# Side-chain replacements in a nanobody against a UPF0346 protein

The target was the UPF0346 protein FD40_GL000604 from Bacilli.

Target sequence: MRQSFYQYLMTLRNPDSHTMIAEFANNAFNDQYFPKQMQDYEELSNYLELNGSYLPNMDVFDEAYRMYLDKMN

Starting nanobody, numbered sequentially along the chain: EVQLAESGGGLVEPGGSLRLSCAASGRFDSIAGMGWGRQAPGKQRELVATISSRGRINYVDSVKGRFTISRDNAKNTVYLQMNSLKPEDTAVYYCNAIYRVSEGVNALSWGQGTQVTVSS

The two are predicted to dock like this:
Amino acid sequence: MRQSFYQYLMTLRNPDSHTMIAEFANNAFNDQYFPKQMQDYEELSNYLELNGSYLPNMDVFDEAYRMYLDKMN
Amino acid sequence: EVQLAESGGGLVEPGGSLRLSCAASGRFDSIAGMGWGRQAPGKQRELVATISSRGRINYVDSVKGRFTISRDNAKNTVYLQMNSLKPEDTAVYYCNAIYRVSEGVNALSWGQGTQVTVSS
């Protein structure tokens, strides 16, 4: 079964870490409305721009999404 | 699959400018996003700038105000205008593209890189 972006992001959770990626993962875990099955870059980007106030900026998402795609290759 | 062809790297003095170009070709449904990363000696590769097909642009803080990303969608080409270059900008710069292979399937390609050296 193909891993979703959300499933990948959850592997980056680290409650002891203060990195921006770990903080993103921790906050996304608590976001009840996160579209857990959404895969598309532009759709995820749009969701987070509108609903992801917990991100300091969108470059954290861009980095995480590219990390996800690198792993999936 | 997508092939990425980079150009424009070189040696420049601090305060100088360079313009990088990267053209995407090959088999894809659409190009969703393009961007540039860089890797300095002994460091991990970091994203520098990204631009989506809808024109959303992000920069890493260290280059804001100095670098400008743009794209020509008709040519599937992304550009990075680098001004006010500093020695800490020295790195191999890699083009990347997020492309749609089929519905719901995205893939990522990286170029082979072009060296940028800023030295006094």

All structures here were computed rather than measured, so every effect on binding is a prediction.

## Gly104Asn

The first candidate replaced Gly104 in the binder's CDR3, which only grazed target Gln39. The model suggested that the replacement left recognition of the target about the same. Asparagine remained just as peripheral, although binder Ala32 gained contact with target Tyr41. The starting design remained the reference, the best design so far.

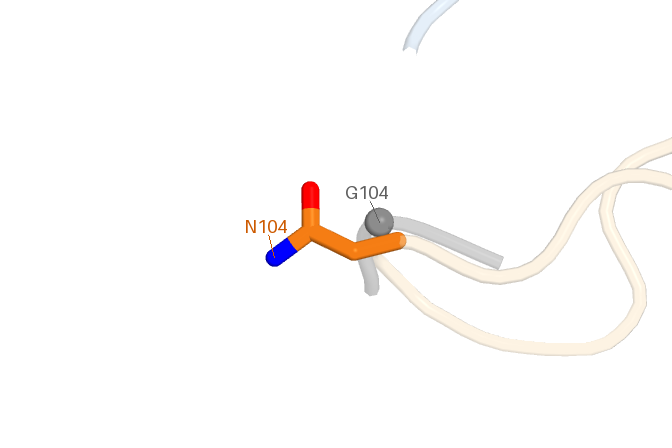
Gly104Asn, with no target residue near enough to draw; close-ups show the old side chain in gray, the new one in orange and target residues in blue. Only one of the repeated predictions is pictured each time, with dashes for its possible hydrogen bonds; the discussion ignores those that don't recur across predictions.

## Thr50Arg + Val105Tyr

Thr50 in CDR2 lay against target Asp62 and hydrogen-bonded to it, while Val105 in CDR3 brushed target Arg2. When both were replaced, predicted binding fell sharply, and the candidate was dropped. No reliable complex emerged. Arginine might seem a natural partner for aspartate, but a long side chain may not fit where threonine did. The tyrosine could equally have been responsible.

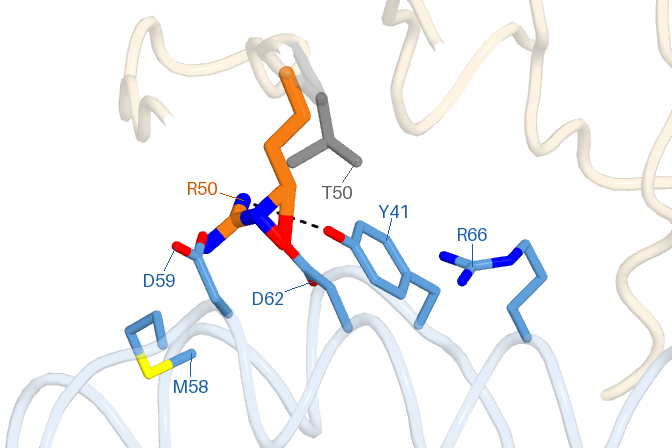
Thr50Arg beside target Tyr41, Met58, Asp59, Asp62 and Arg66.

## Ile98Leu + Val105Tyr

This candidate paired the same tyrosine with a replacement of CDR3 Ile98, which nestled among target Tyr41, Tyr65, Arg66 and Leu69. The computed outcome was a decline in binding, so the reference stood. Again the binder could not be placed with confidence. Leucine branches farther from the backbone than isoleucine and may have fitted poorly, but Val105Tyr, common to both unplaced candidates, was also suspect.

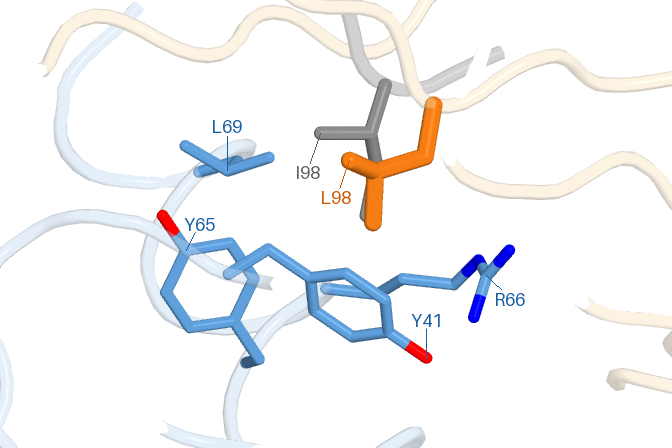
Ile98Leu beside target Tyr41, Tyr65, Arg66 and Leu69.

## Gly33Leu

Gly33 in CDR1 made only glancing contact with target Tyr41 and Arg66. The leucine variant was predicted to bind more tightly and became the reference.

Leu33 packed against target Tyr41 and Asp62, probably filling space that glycine had left empty. Binder Ala32 now met target Tyr41 and Glu42, and binder Arg56 met target Met58. Meanwhile, binder Leu47 lost contact with target Asp62 and Glu63, and binder Thr50 lost its hydrogen bond to Asp62. The added packing apparently outweighed these losses.

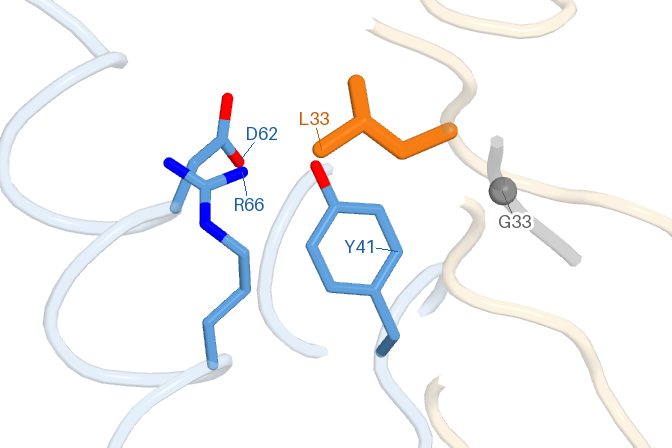
Gly33Leu beside target Tyr41, Asp62 and Arg66.

## Asn106Ser

Asn106 in CDR3 rested on target Tyr41 and Tyr65, hydrogen-bonding to the backbone of the former and also to the latter. Modeling suggested that serine hindered recognition, and it was not kept. Ser106 touched target Tyr65 and Leu69 but made neither hydrogen bond, and a new bond from binder Arg56 to target Ser45 did not compensate. An amide can both donate and accept hydrogen bonds at a reach that serine's hydroxyl probably could not match.

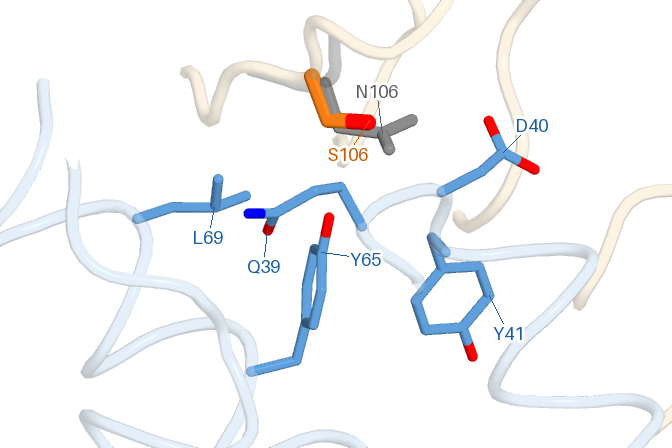
Asn106Ser beside target Gln39, Asp40, Tyr41, Tyr65 and Leu69.

## Ser30Lys

Next came Ser30 in CDR1, which skimmed target Glu42. Predicted binding was essentially unaffected by lysine, and serine stayed. Lys30 packed against Glu42 and formed a salt bridge with it, but the bridge between binder Arg100 and target Asp40 disappeared. One ion pair may simply have offset the other.

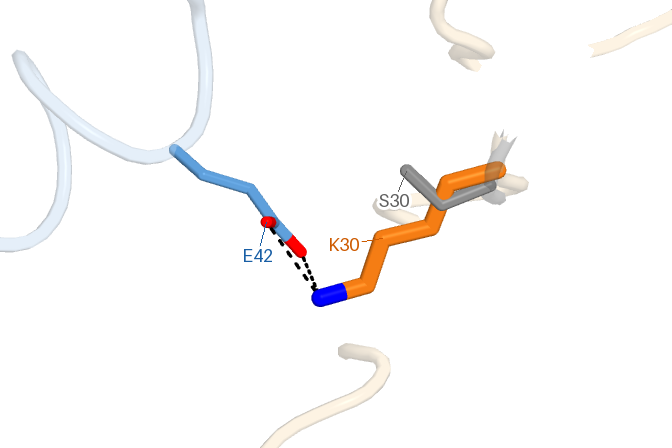
Ser30Lys beside target Glu42.

## Arg56Leu

Arg56 in CDR2 formed salt bridges with target Glu49 and Asp62, hydrogen-bonded to target Tyr41 and leaned on target Met58. Its replacement by leucine brought a large predicted loss of binding and was discarded. Only the Met58 contact survived. Leucine could mimic arginine's hydrocarbon stem, but the charged tip seemed to be what this acidic patch required.

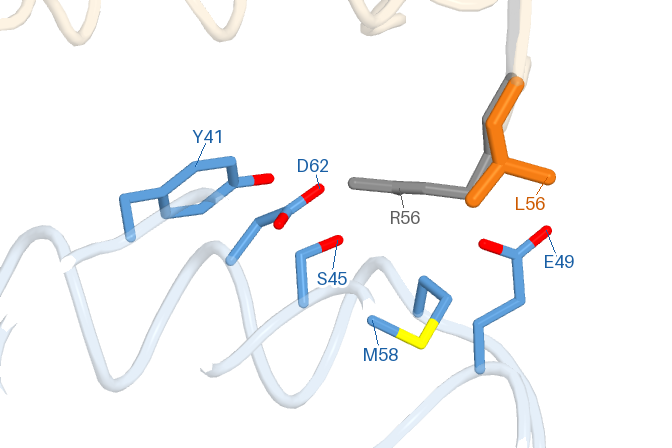
Arg56Leu beside target Tyr41, Ser45, Glu49, Met58 and Asp62.

## Thr50Ala

In the current reference, binder Thr50 only lightly touched target Asp59, Asp62 and Arg66. The alanine variant was expected to bind about as tightly and was not adopted. Ala50 kept a faint contact with Arg66. Elsewhere, binder Asn96 gained a hydrogen bond to Arg66 and binder Asn106 reached target Leu69, while binder Arg100 lost its bridge to target Asp40. With its own hydrogen bond already gone, threonine apparently contributed little.

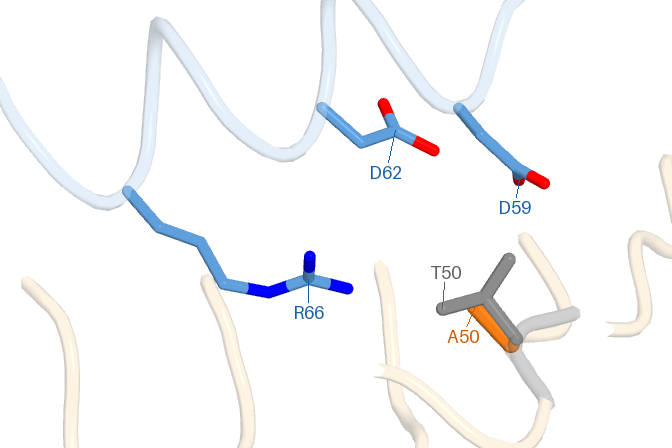
Thr50Ala beside target Asp59, Asp62 and Arg66.

## Ala32Val + Ala107Val

Ala32 in CDR1 sat against target Tyr41 and Glu42, whereas Ala107 in CDR3 scarcely reached target Leu69. The model suggested that placing valine at both positions weakened recognition, so neither was retained. The valines kept the same partners, but binder Ile98 lost contact with target Tyr41. Extra bulk may have disturbed the neighboring packing, though neither replacement could be singled out.

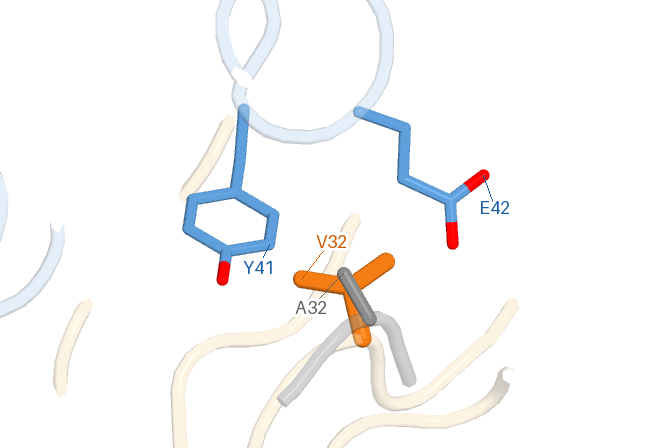
Ala32Val beside target Tyr41 and Glu42.

## Ala32Ser + Arg56Lys

Here binder Ala32, beside target Tyr41 and Glu42, was replaced together with binder Arg56, the partner of target Tyr41, Glu49, Met58 and Asp62. Predicted binding was diminished, and the pair was set aside.

Ser32 kept its packing and added a hydrogen bond to Glu42. Lys56, however, merely brushed Glu49 and Met58, with no salt bridge or hydrogen bond. Together with the leucine result, this suggested that arginine's reach and broad guanidinium group mattered as well as its charge, although serine's effect was not isolated.

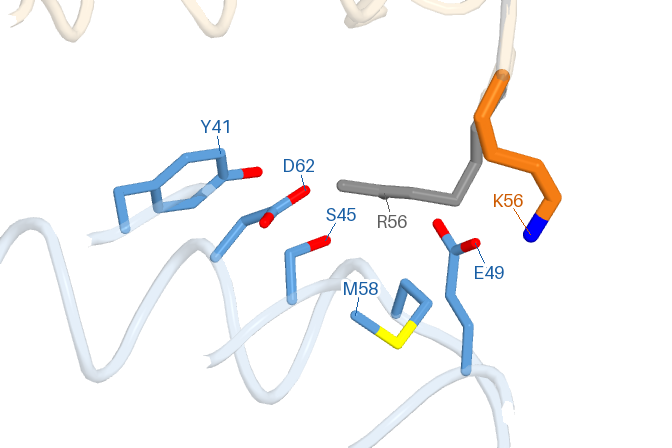
Arg56Lys beside target Tyr41, Ser45, Glu49, Met58 and Asp62.

## Ile98Val + Gly104Ala

Binder Ile98 packed among target Tyr41, Tyr65, Arg66 and Leu69, and binder Gly104 lay at the margin near target Gln39 and Asp40. The modeled result of replacing both was weaker binding, leaving the reference unchanged. Val98 no longer reached Arg66, binder Asn106 stopped packing against Tyr41, and Ala104 stayed marginal. Valine, one carbon shorter, plausibly underfilled the site, though alanine may have contributed.

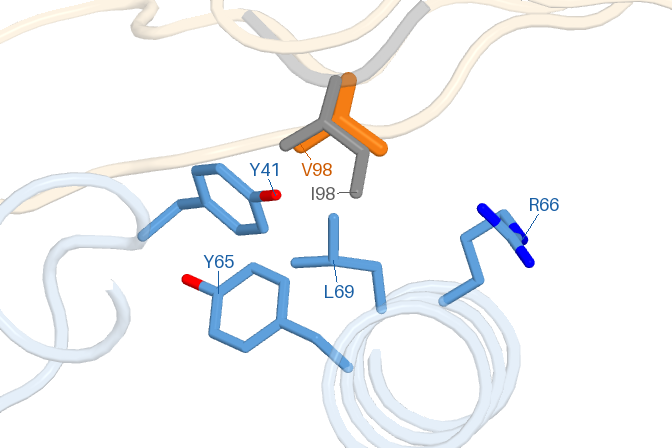
Ile98Val beside target Tyr41, Tyr65, Arg66 and Leu69.

## Ser30Thr

Binder Ser30, still barely in contact with target Glu42, was exchanged for threonine. This variant was predicted to bind much like the reference and was not carried forward. Thr30 touched Glu42 just as lightly. Like lysine before it, threonine suggested a tolerant position at the rim.

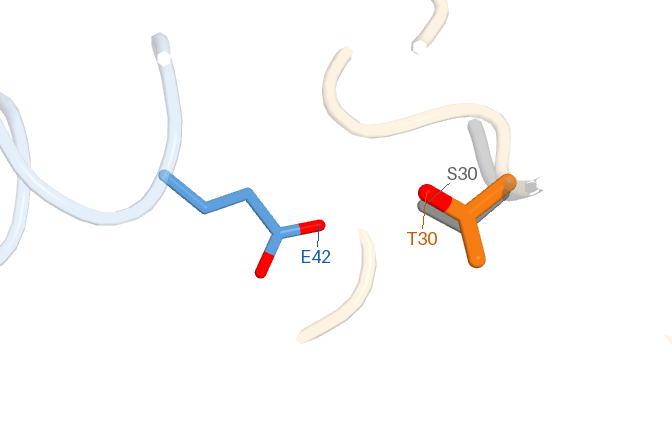
Ser30Thr beside target Glu42.

## Asn58Tyr

Asn58 in CDR2 rested against target Asp59. The model suggested that tyrosine enhanced recognition, and this candidate, which also carried Leu33, became the reference. Tyr58 packed against the same aspartate. An aromatic ring may have covered that surface more fully, but the contacts alone did not explain the gain.

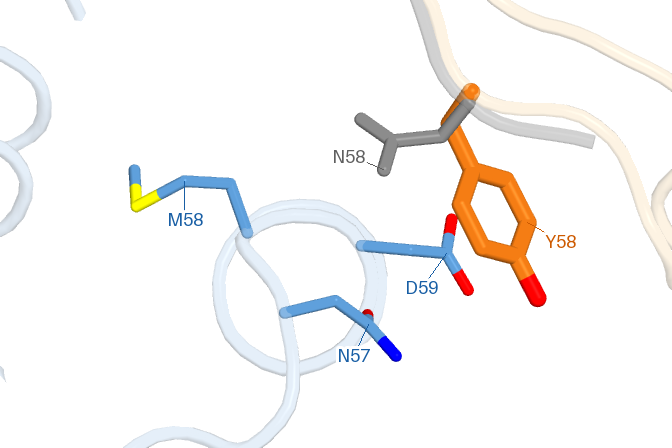
Asn58Tyr beside target Asn57, Met58 and Asp59.

## Ala32Pro + Gly104Asn

This candidate revisited binder Ala32, against target Tyr41 and Glu42, and binder Gly104, at the edge of target Gln39 and Asp40. Predicted binding was enhanced, and both replacements entered the reference.

Each new residue kept its predecessor's contacts, while binder Ser53 lost a hydrogen bond to target Glu42, so the contacts offered no clear explanation. Proline restricts the backbone and may have steadied CDR1. Gly104Asn alone had made little difference, which pointed toward proline, but that test used an earlier design and could not settle the credit.

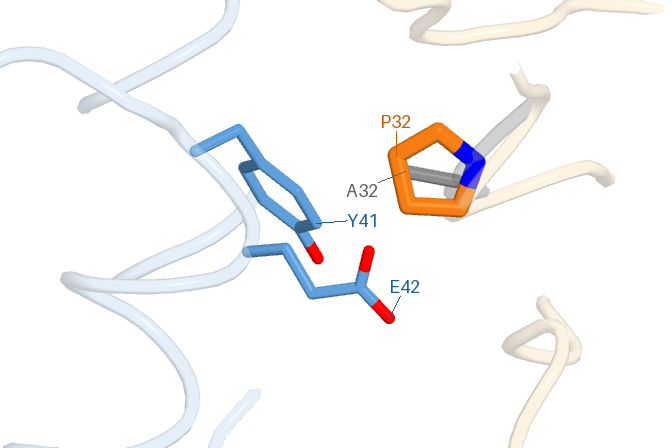
Ala32Pro beside target Tyr41 and Glu42.

## Leu108Val

Leu108 in CDR3 lay across target Arg66 and Leu69. Shortening it to valine produced a decline in computed binding, and leucine was retained. Val108 kept both partners, but binder Ile98 lost contact with Leu69. New contacts from binder Arg56, Asn96 and Asn106, to target Glu49, Arg66 and Leu69 respectively, did not make up the difference. Leucine's length probably supported the shared packing around Leu69.

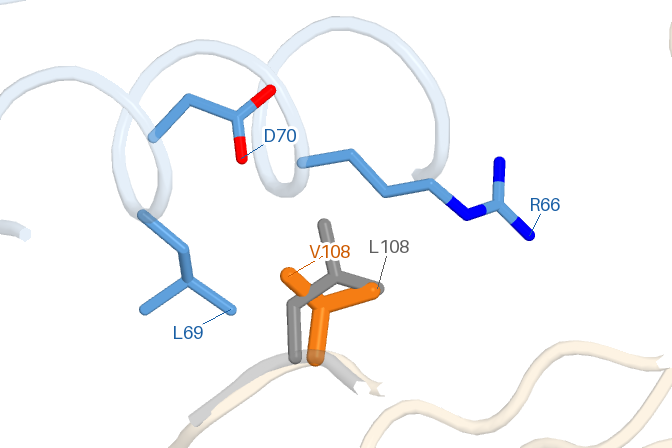
Leu108Val beside target Arg66, Leu69 and Asp70.

## Pro32Trp

Binder Pro32 packed against target Tyr41 and Glu42. The tryptophan variant was predicted to bind less tightly and was rejected. Trp32 touched the same residues, but binder Asn106 lost its packing and backbone hydrogen bond with Tyr41, bonding to target Asp40 instead. The large ring may have shifted the fit around Tyr41, and any stiffening from proline would also have been lost.

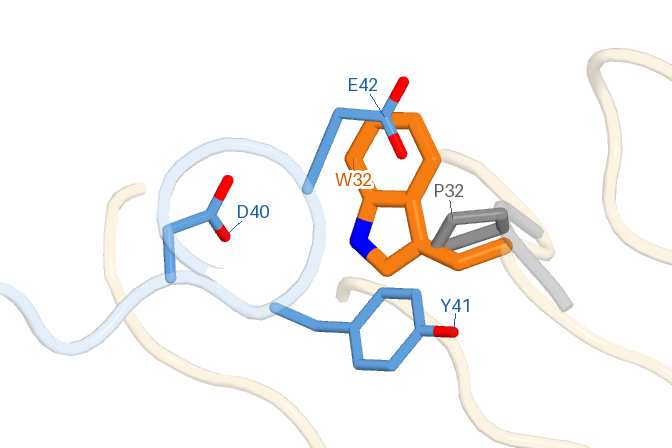
Pro32Trp beside target Asp40, Tyr41 and Glu42.

## Pro32Val + Ile98His

Binder Pro32 and Ile98 both touched target Tyr41, with the former also meeting Glu42 and the latter Tyr65, Arg66 and Leu69. The model suggested that replacing them severely hindered recognition, and the reference stood. No dependable binding arrangement was found. A flat, polar histidine could suit this largely hydrophobic site poorly, but its effect could not be separated from that of Pro32Val.

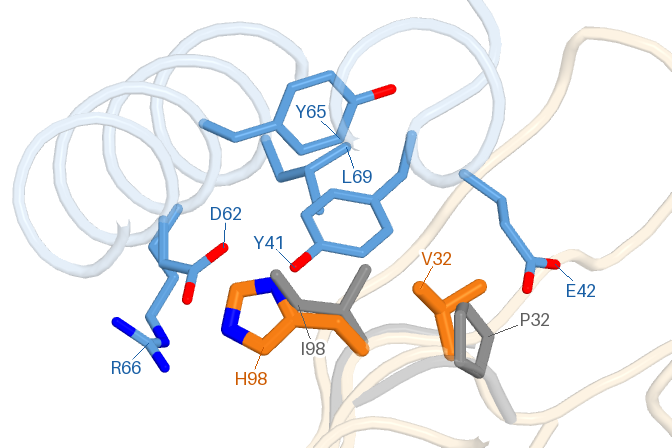
Ile98His + Pro32Val, laid onto the earlier design's pose, beside target Tyr41, Glu42, Asp62, Tyr65, Arg66 and Leu69.

## Ser53Thr

Ser53 in CDR2 now made only slight contact with target Glu42. Predicted binding was largely unaffected by threonine, and serine was kept. Thr53 had no persistent target contact, suggesting that this position had little to lose.

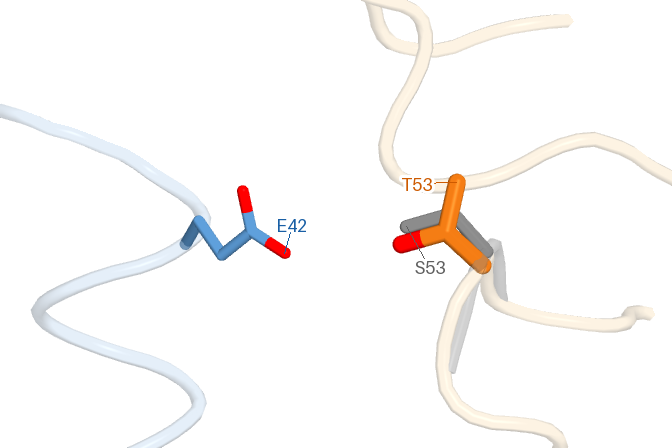
Ser53Thr beside target Glu42.

## The final design

The best design carried Ala32Pro + Gly33Leu + Asn58Tyr + Gly104Asn. It was predicted to bind far better than the starting nanobody, with a confidently modeled interface.

Final sequence: EVQLAESGGGLVEPGGSLRLSCAASGRFDSIPLMGWGRQAPGKQRELVATISSRGRIYYVDSVKGRFTISRDNAKNTVYLQMNSLKPEDTAVYYCNAIYRVSENVNALSWGQGTQVTVSS

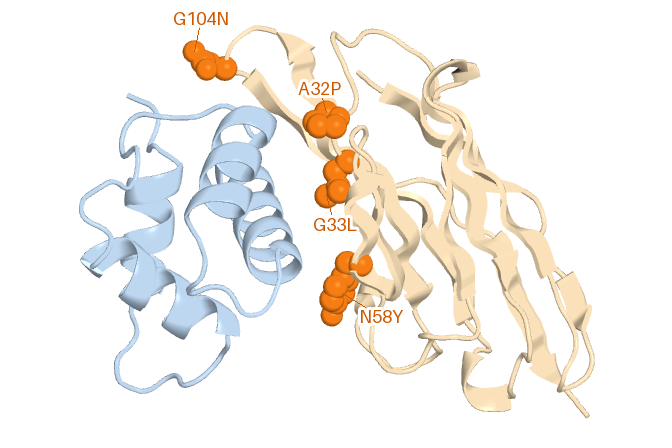
The final complex, with the target in pale blue, the binder in pale orange and side chains that differ from the start as orange spheres.

## What the target wants from a binder

The predictions favored close nonpolar packing on target Tyr41, Tyr65, Arg66 and Leu69, supplied by binder Leu33, Ile98 and Leu108. Compact Pro32 adjoined this cluster, and the amide of Asn106 added hydrogen bonds to Tyr65 and the Tyr41 backbone.

On the polar side, they favored arginine at binder position 56, which in the final design bridged target Glu49 and Asp62 and hydrogen-bonded to Tyr41 and Ser45. They also favored aromatic Tyr58 against target Asn57 and Asp59. Binder Arg54 hydrogen-bonded to target Asn46 but was never varied.

The predictions argued against leucine at binder position 56, tryptophan at 32, and shorter side chains at 106 and 108. Lysine at 56, valine at 32, every alternative to Ile98, and Val105Tyr also fared poorly, though only in paired replacements. Modest changes at 30, 50 and 53 made little difference, and even a new salt bridge at the rim brought no predicted gain.